# Designing a minibinder for triosephosphate isomerase

Target, a eukaryotic triosephosphate isomerase: MGRRPIVGGNWKCNPAEISKLDGLVANINACDTSGCDVYVCPSPLHVGLVYNKFTNGACVAPQNCNFKGCGAYTGEMAVDQMVDMGMKWCLIGHSERRGEFGLPTPVESSELLATKCKYILEKGMKCIYAIGEPLPIREKGIDAVLAYCVEQLTPFKDILDPETVVLAYEPVWSIGTGVTATPEQAQETHAAIRKWISENVSPKCAEGIRIQYGGSANAKNAPELSACADVDGFLVGGASLKPEFDVDVSAKS

Starting binder: SNPEKEAALAALNAYGLSDGSDDDERQKAVEAFKAFLEKAKKDKDLGVSPQTLELYQQIYETLKSQ

Here is the predicted structure of the unmutated complex.
Amino acid sequence: MGRRPIVGGNWKCNPAEISKLDGLVANINACDTSGCDVYVCPSPLHVGLVYNKFTNGACVAPQNCNFKGCGAYTGEMAVDQMVDMGMKWCLIGHSERRGEFGLPTPVESSELLATKCKYILEKGMKCIYAIGEPLPIREKGIDAVLAYCVEQLTPFKDILDPETVVLAYEPVWSIGTGVTATPEQAQETHAAIRKWISENVSPKCAEGIRIQYGGSANAKNAPELSACADVDGFLVGGASLKPEFDVDVSAKS
Amino acid sequence: SNPEKEAALAALNAYGLSDGSDDDERQKAVEAFKAFLEKAKKDKDLGVSPQTLELYQQIYETLKSQ
């Protein structure tokens, strides 16, 4: 009766050379996916090179999408194109796209991300939505952490659904740093988010929605994090480019 | 404002953007966290809570041990 685990590998903007892709695909195909949903987020230029290369039930989730379909949107990846290619998932809202790192690129608001999510769902795909707080918020304690995440979730109140939306909780201070939430911090935060969903969306949504932990999840820490009742899997960054990713896939199952 | 804390936060974010691959950025973050922690322990007028001190100490130890 528990939630089926879900593990994603976010390749970010890697690798630089397409000759490396066969090895990455082989690493994913070596995973035992019998107990777990698995997705991989290739760089946009690589999506078309790998989308049909997985033989074990793993699938592709592009790292972003346009807020509408095809049209006068130079440079965008439309959900309509993803559907035509047979894709089932799209990742949106990663902290690298939300201004949390001060990059010179456009900042995506939670309202824009809700618009993207509505369009993803309208076209029959499923959404992985990333949320998470920066270190100054974490140091203020769990109430402040929850309030920050609630601002990211509020535009999604009428969108959240356990069959079609997965949340990925990634504390900003753990992304790419090798620093991770303790199991106690992860469980407390995941439980607080789930409680908010129970009270503000519905108890049924809260019981069913999967909430992944991200931010330096790897083969060493995944077993402890998997023991947390409210951690439903992982969104893995740099470790997803390594053969040990199969350990993250198997940790909850 | 605490310039040592701001430097630690900036250095942590710079290291995170390297996706853990830039050892110079890691060392800068280690030194910035060390500097903040030393100041916070000596200067109680900064008002750094025990919880904040514990959190930053834990991050420091993790960064240092990589």

All structures and outcomes here are computed predictions, not measurements.

## Variant 1

Each variant mutates the template, the best binder so far, and is discarded unless it does better. Does binding improve with tyrosine in place of Leu17, methionine for Phe33, phenylalanine for Leu55 and serine for Thr62?

Prediction: It gets far worse, with no reliable placement on the target. Leu55, in helix 3, originally nestles against target Leu135, Arg138 and Glu139. A ring may fit poorly there, but any of the mutations could be responsible.

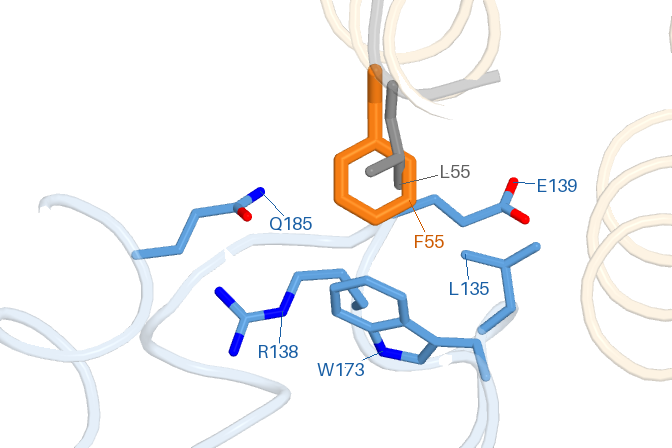
Phenylalanine (orange) replacing Leu55 (gray), overlaid on the template's pose near target Leu135, Arg138 and Glu139 (blue). In every panel, a dashed line is a polar contact in that particular model; the text goes by what most predictions agree on, which may be fewer bonds.

## Variant 2

Does it help or harm to put isoleucine in place of Leu17, phenylalanine for Leu55, aspartate for Thr62 and proline for Leu63?

Prediction: It harms greatly, leaving the binding geometry uncertain. Thr62 and Leu63 normally cover target Val179. Charge and a helix-breaking proline probably suit that nonpolar spot badly.

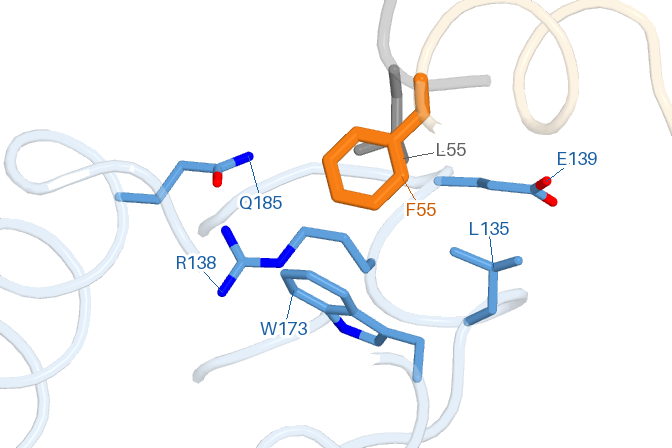
Phenylalanine replacing Leu55, near target Leu135, Arg138 and Glu139.

## Variant 3

Is binding better, worse or the same with tryptophan in place of Leu9, methionine for Asn13, lysine for Gly16 and valine for Thr52?

Prediction: Far worse. In helix 1, Trp9 extends leucine's reach to target Pro134 and Trp173. Lys16 forms a salt bridge with target Glu96 but approaches the like charge of target Lys12, and binder Leu17 loses target Phe101 and Leu103. Repulsion or crowding may outweigh the gains.

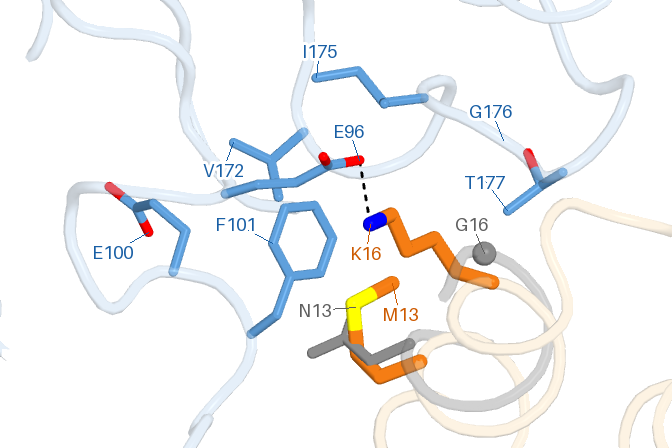
Lysine replacing Gly16 and methionine replacing Asn13, near target Glu96, Phe101 and Ile175.

## Variant 4

What follows from lysine in place of Leu9, glycine for Leu12, tyrosine for Phe33 and phenylalanine for Ile59?

Prediction: Greatly reduced binding, with no dependable pose. In the template, binder Leu12 rests on target Trp173 and Thr177, and Ile59 on target Leu135 and Val179. Removing one side chain and enlarging the other may spoil that fit.

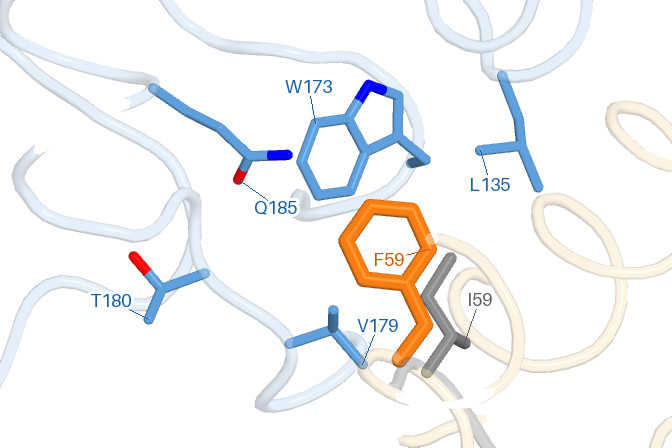
Phenylalanine replacing Ile59, overlaid on the template's pose near target Leu135 and Val179.

## Variant 5

Is the binder better with glycine in place of Leu9 and histidine for Gln66?

Prediction: No, it is much poorer and cannot be placed reliably. Glycine has no side chain to cover target Leu135 and Pro136, and can loosen a helix. The hydrogen bond from terminal Gln66 to the backbone of target Thr177 is also at risk.

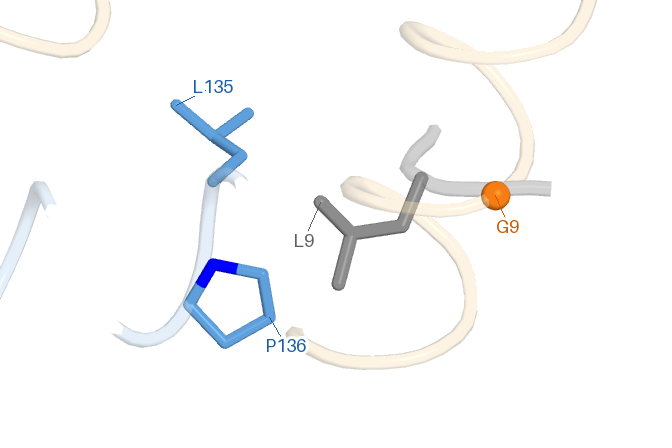
Glycine replacing Leu9, overlaid on the template's pose near target Leu135 and Pro136.

## Variant 6

What happens with arginine in place of Tyr56 and valine for Ile59?

Prediction: Binding drops sharply, and no clear pose emerges. Tyr56, in helix 3, both packs against target Leu135 and hydrogen-bonds to Glu139. Arginine might complement that glutamate, but losing the ring and shortening Ile59 probably leaves Leu135 poorly covered.

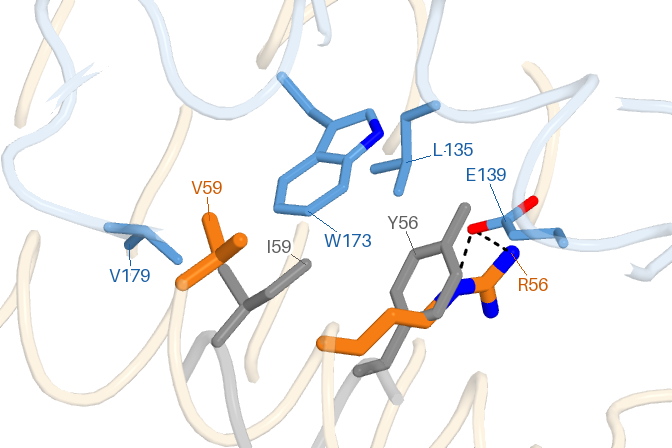
Arginine replacing Tyr56 and valine replacing Ile59, near target Leu135, Glu139 and Val179.

## Variant 7

Does binding get worse or better with proline in place of Leu17 and alanine for Gly20?

Prediction: Much worse, without a trustworthy pose. Gly20, in the loop after helix 1, makes a backbone hydrogen bond with target Gly176. Either mutation could distort the turn that presents it.

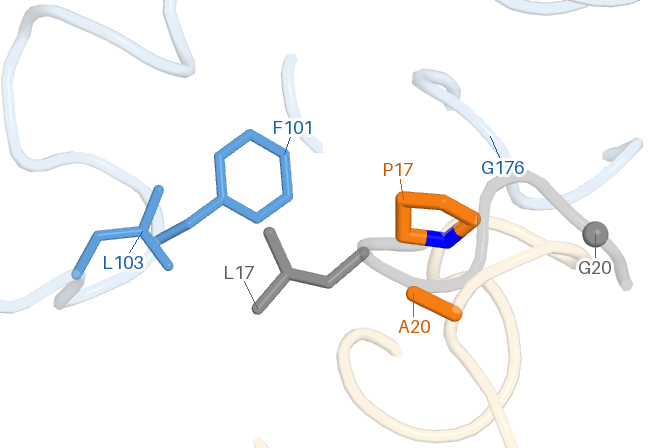
Proline replacing Leu17 and alanine replacing Gly20, overlaid on the template's pose near target Phe101, Leu103 and Gly176.

## Variant 8

Does it help or harm to put glutamine in place of Leu9, glutamate for Leu17, and serine for both Lys42 and Gln51?

Prediction: It harms. Gln9 gains a hydrogen bond to target Glu139 but leaves Leu135, while Glu17 keeps target Leu103 but loses Phe101. Reduced nonpolar burial may be the cost. Positions 42 and 51 make no lasting target contact before or after.

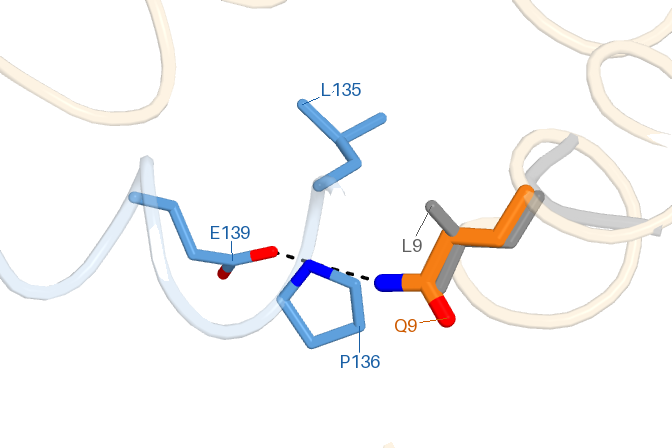
Glutamine replacing Leu9, near target Leu135, Pro136 and Glu139.

## Variant 9

How does the binder compare with tyrosine in place of Leu9, methionine for Asn13, glutamine for Leu17 and glutamate for Asp23?

Prediction: Better, and this becomes the template. Tyr9 keeps target Leu135 and Pro136 and adds Pro134. Met13 extends from target Phe101 to Val172 and Trp173. Gln17 retains only target Leu103, and position 23 stays off the interface. Broader hydrophobic packing plausibly helps, though Met13 lacked this reach in variant 3.

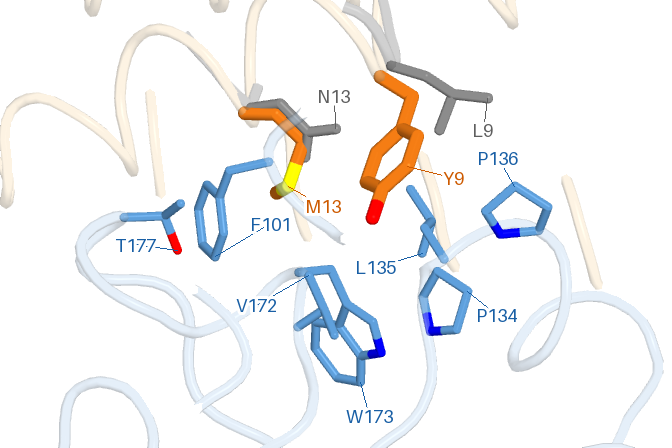
Tyrosine replacing Leu9 and methionine replacing Asn13, near target Phe101, Pro134, Val172 and Trp173.

## Variant 10

What follows from glutamate in place of both Lys5 and Leu55, threonine for Asp19 and valine for Ile59?

Prediction: Greatly reduced binding, with no credible placement. The template's salt bridges, Lys5 to target Glu139 and Asp19 to target Lys12, lose their binder charges or see them reversed. Both new glutamates could also repel target Glu139.

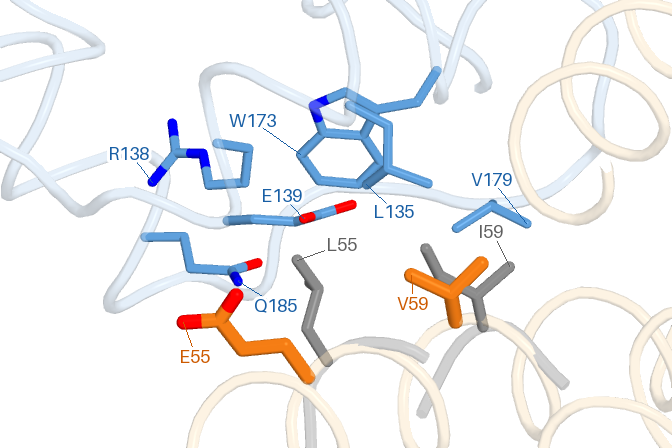
Glutamate replacing Leu55 and valine replacing Ile59, overlaid on the template's pose near target Leu135, Glu139 and Val179.

## Variant 11

Is the binder better with glutamate in place of Gly16 and aspartate for Gln58?

Prediction: No, it is far poorer. Where glycine only grazes the target loop at Ile175, Gly176 and Thr177, Glu16 hydrogen-bonds to it. However, binder Leu12 loses target Trp173 and Thr177, and Tyr9 loses Pro134, suggesting that helix 1 is displaced. Asp58 gives up glutamine's faint contacts.

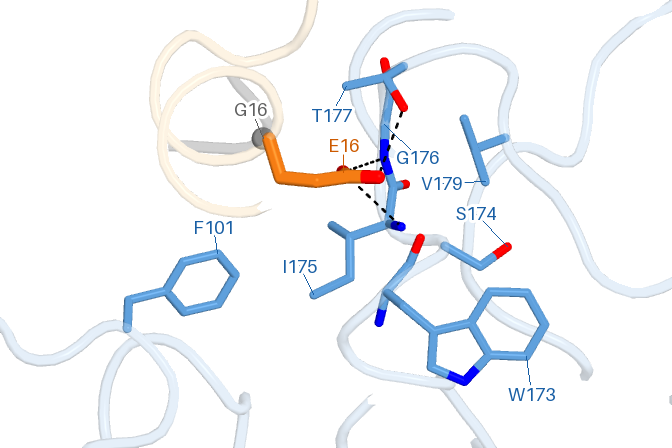
Glutamate replacing Gly16, near target Ile175, Gly176 and Thr177.

## Variant 12

What happens with glutamate in place of Tyr9, leucine for Met13, lysine for Gln58 and threonine for Gln66?

Prediction: Binding decreases. Glu9 packs only against target Pro136 and sits near the like charge of Glu139. Leu13 keeps target Phe101 but misses Val172 and Trp173, while Lys58 and Thr66 make no lasting contact. These losses probably add up.

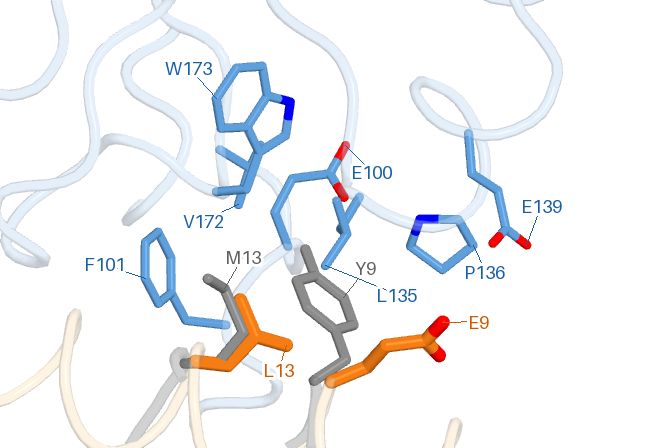
Glutamate replacing Tyr9 and leucine replacing Met13, near target Phe101, Pro136 and Glu139.

## Variant 13

Does binding get worse or better with tyrosine in place of Phe33 and alanine for Leu55?

Prediction: Far worse. Position 33, in helix 2, just brushes target Leu135 either way, whereas Ala55 loses leucine's packing against target Leu135, Arg138 and Glu139. Truncation is the likelier cause, though tyrosine could disturb the binder's fold.

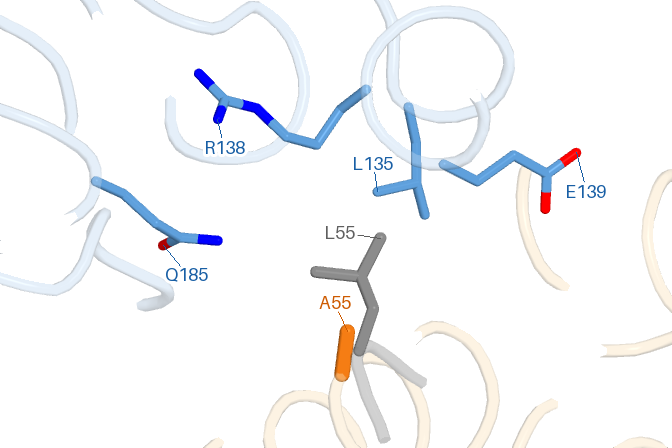
Alanine replacing Leu55, near target Leu135, Arg138 and Glu139.

## Variant 14

Does it help or harm to put leucine in place of Tyr9 and serine for Gly16?

Prediction: It harms. Leu9 gives up target Pro134. Ser16 hydrogen-bonds to the backbone of target Ile175, yet Met13 loses target Val172 and Trp173, and Gln17 loses Leu103. Even a small side chain at 16 may unseat its neighbours.

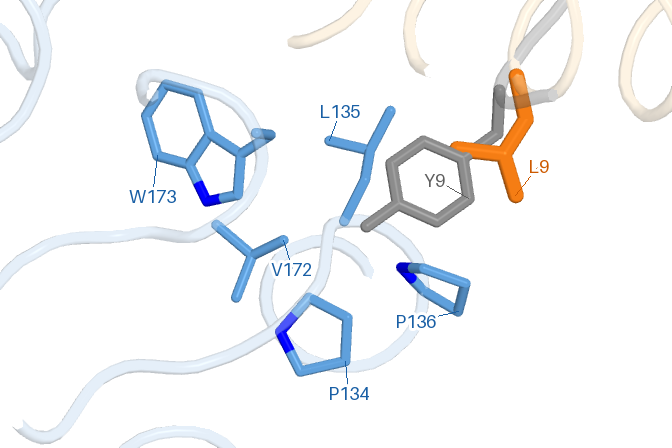
Leucine replacing Tyr9, near target Pro134, Leu135 and Pro136.

## Variant 15

Is binding better, worse or the same with valine in place of Tyr9 and isoleucine for Thr52?

Prediction: About the same, so the template stays. Val9 keeps only target Pro136, while Ile52, in helix 3, packs against target Glu139, which threonine scarcely reaches. The effects may cancel, or the ring at 9 may be dispensable.

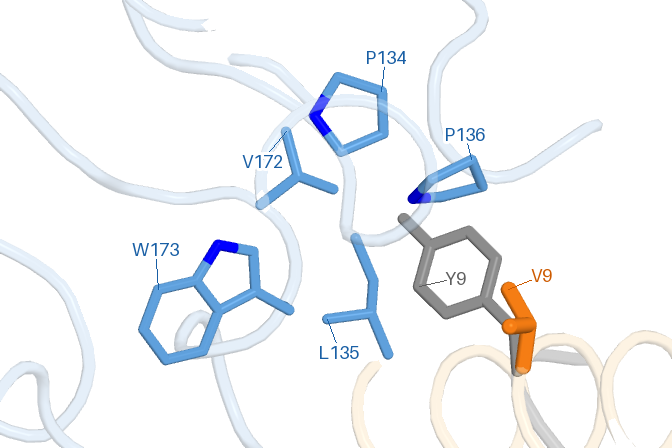
Valine replacing Tyr9, near target Pro134, Leu135 and Pro136.

## Variant 16

What follows from valine in place of Thr52 and glutamine for Thr62?

Prediction: Enhanced binding, and both mutations are kept. Val52, like threonine, only skims target Glu139. Gln62 preserves packing on target Val179 and adds hydrogen bonds to the backbone and side chain of Thr180. Binder Ile59 gains target Trp173 and Gln66 gains Gly178, although Tyr9 loses Pro134. Glutamine's longer polar arm is the likelier contributor, but it is not tested alone.

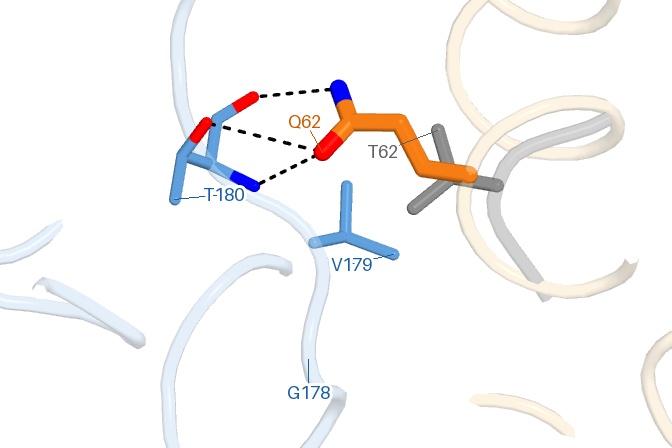
Glutamine replacing Thr62, near target Gly178, Val179 and Thr180.

## What this target wants

Variant 16 is the best design overall, predicted to bind better than the start. It carries Tyr9, Met13, Gln17, Glu23, Val52 and Gln62.

Final binder: SNPEKEAAYAALMAYGQSDGSDEDERQKAVEAFKAFLEKAKKDKDLGVSPQVLELYQQIYEQLKSQ

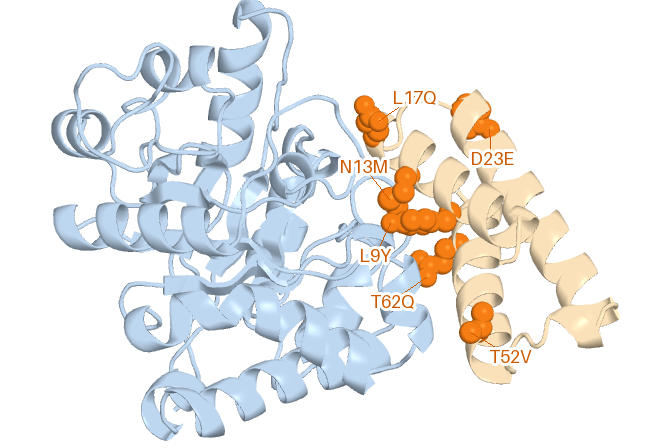
The final complex, with the target pale blue, the binder pale orange and side chains changed from the start as orange spheres.

The predictions favor hydrophobic cover over target Leu135, Pro136, Trp173 and Val179, supplied by binder Tyr9, Leu12, Leu55, Tyr56, Ile59 and Leu63. Flexible Met13 spans target Phe101, Val172 and Trp173. Position 9 can accept valine when paired with Ile52, whereas every variant replacing Leu55 or Ile59 fares far worse.

Around this core, they favor a positive Lys5 beside target Glu139, a negative Asp19 beside target Lys12, and glutamines at 58, 62 and 66 that hydrogen-bond along the target from Thr177 to Gln185. Glycine remains the preferred choice at binder positions 16 and 20.

They disfavor acidic residues near target Glu139, prolines in the binder's helices, and hydrogen bonds gained at the expense of packing. Because mutations always come in groups here, each single-position preference is an inference.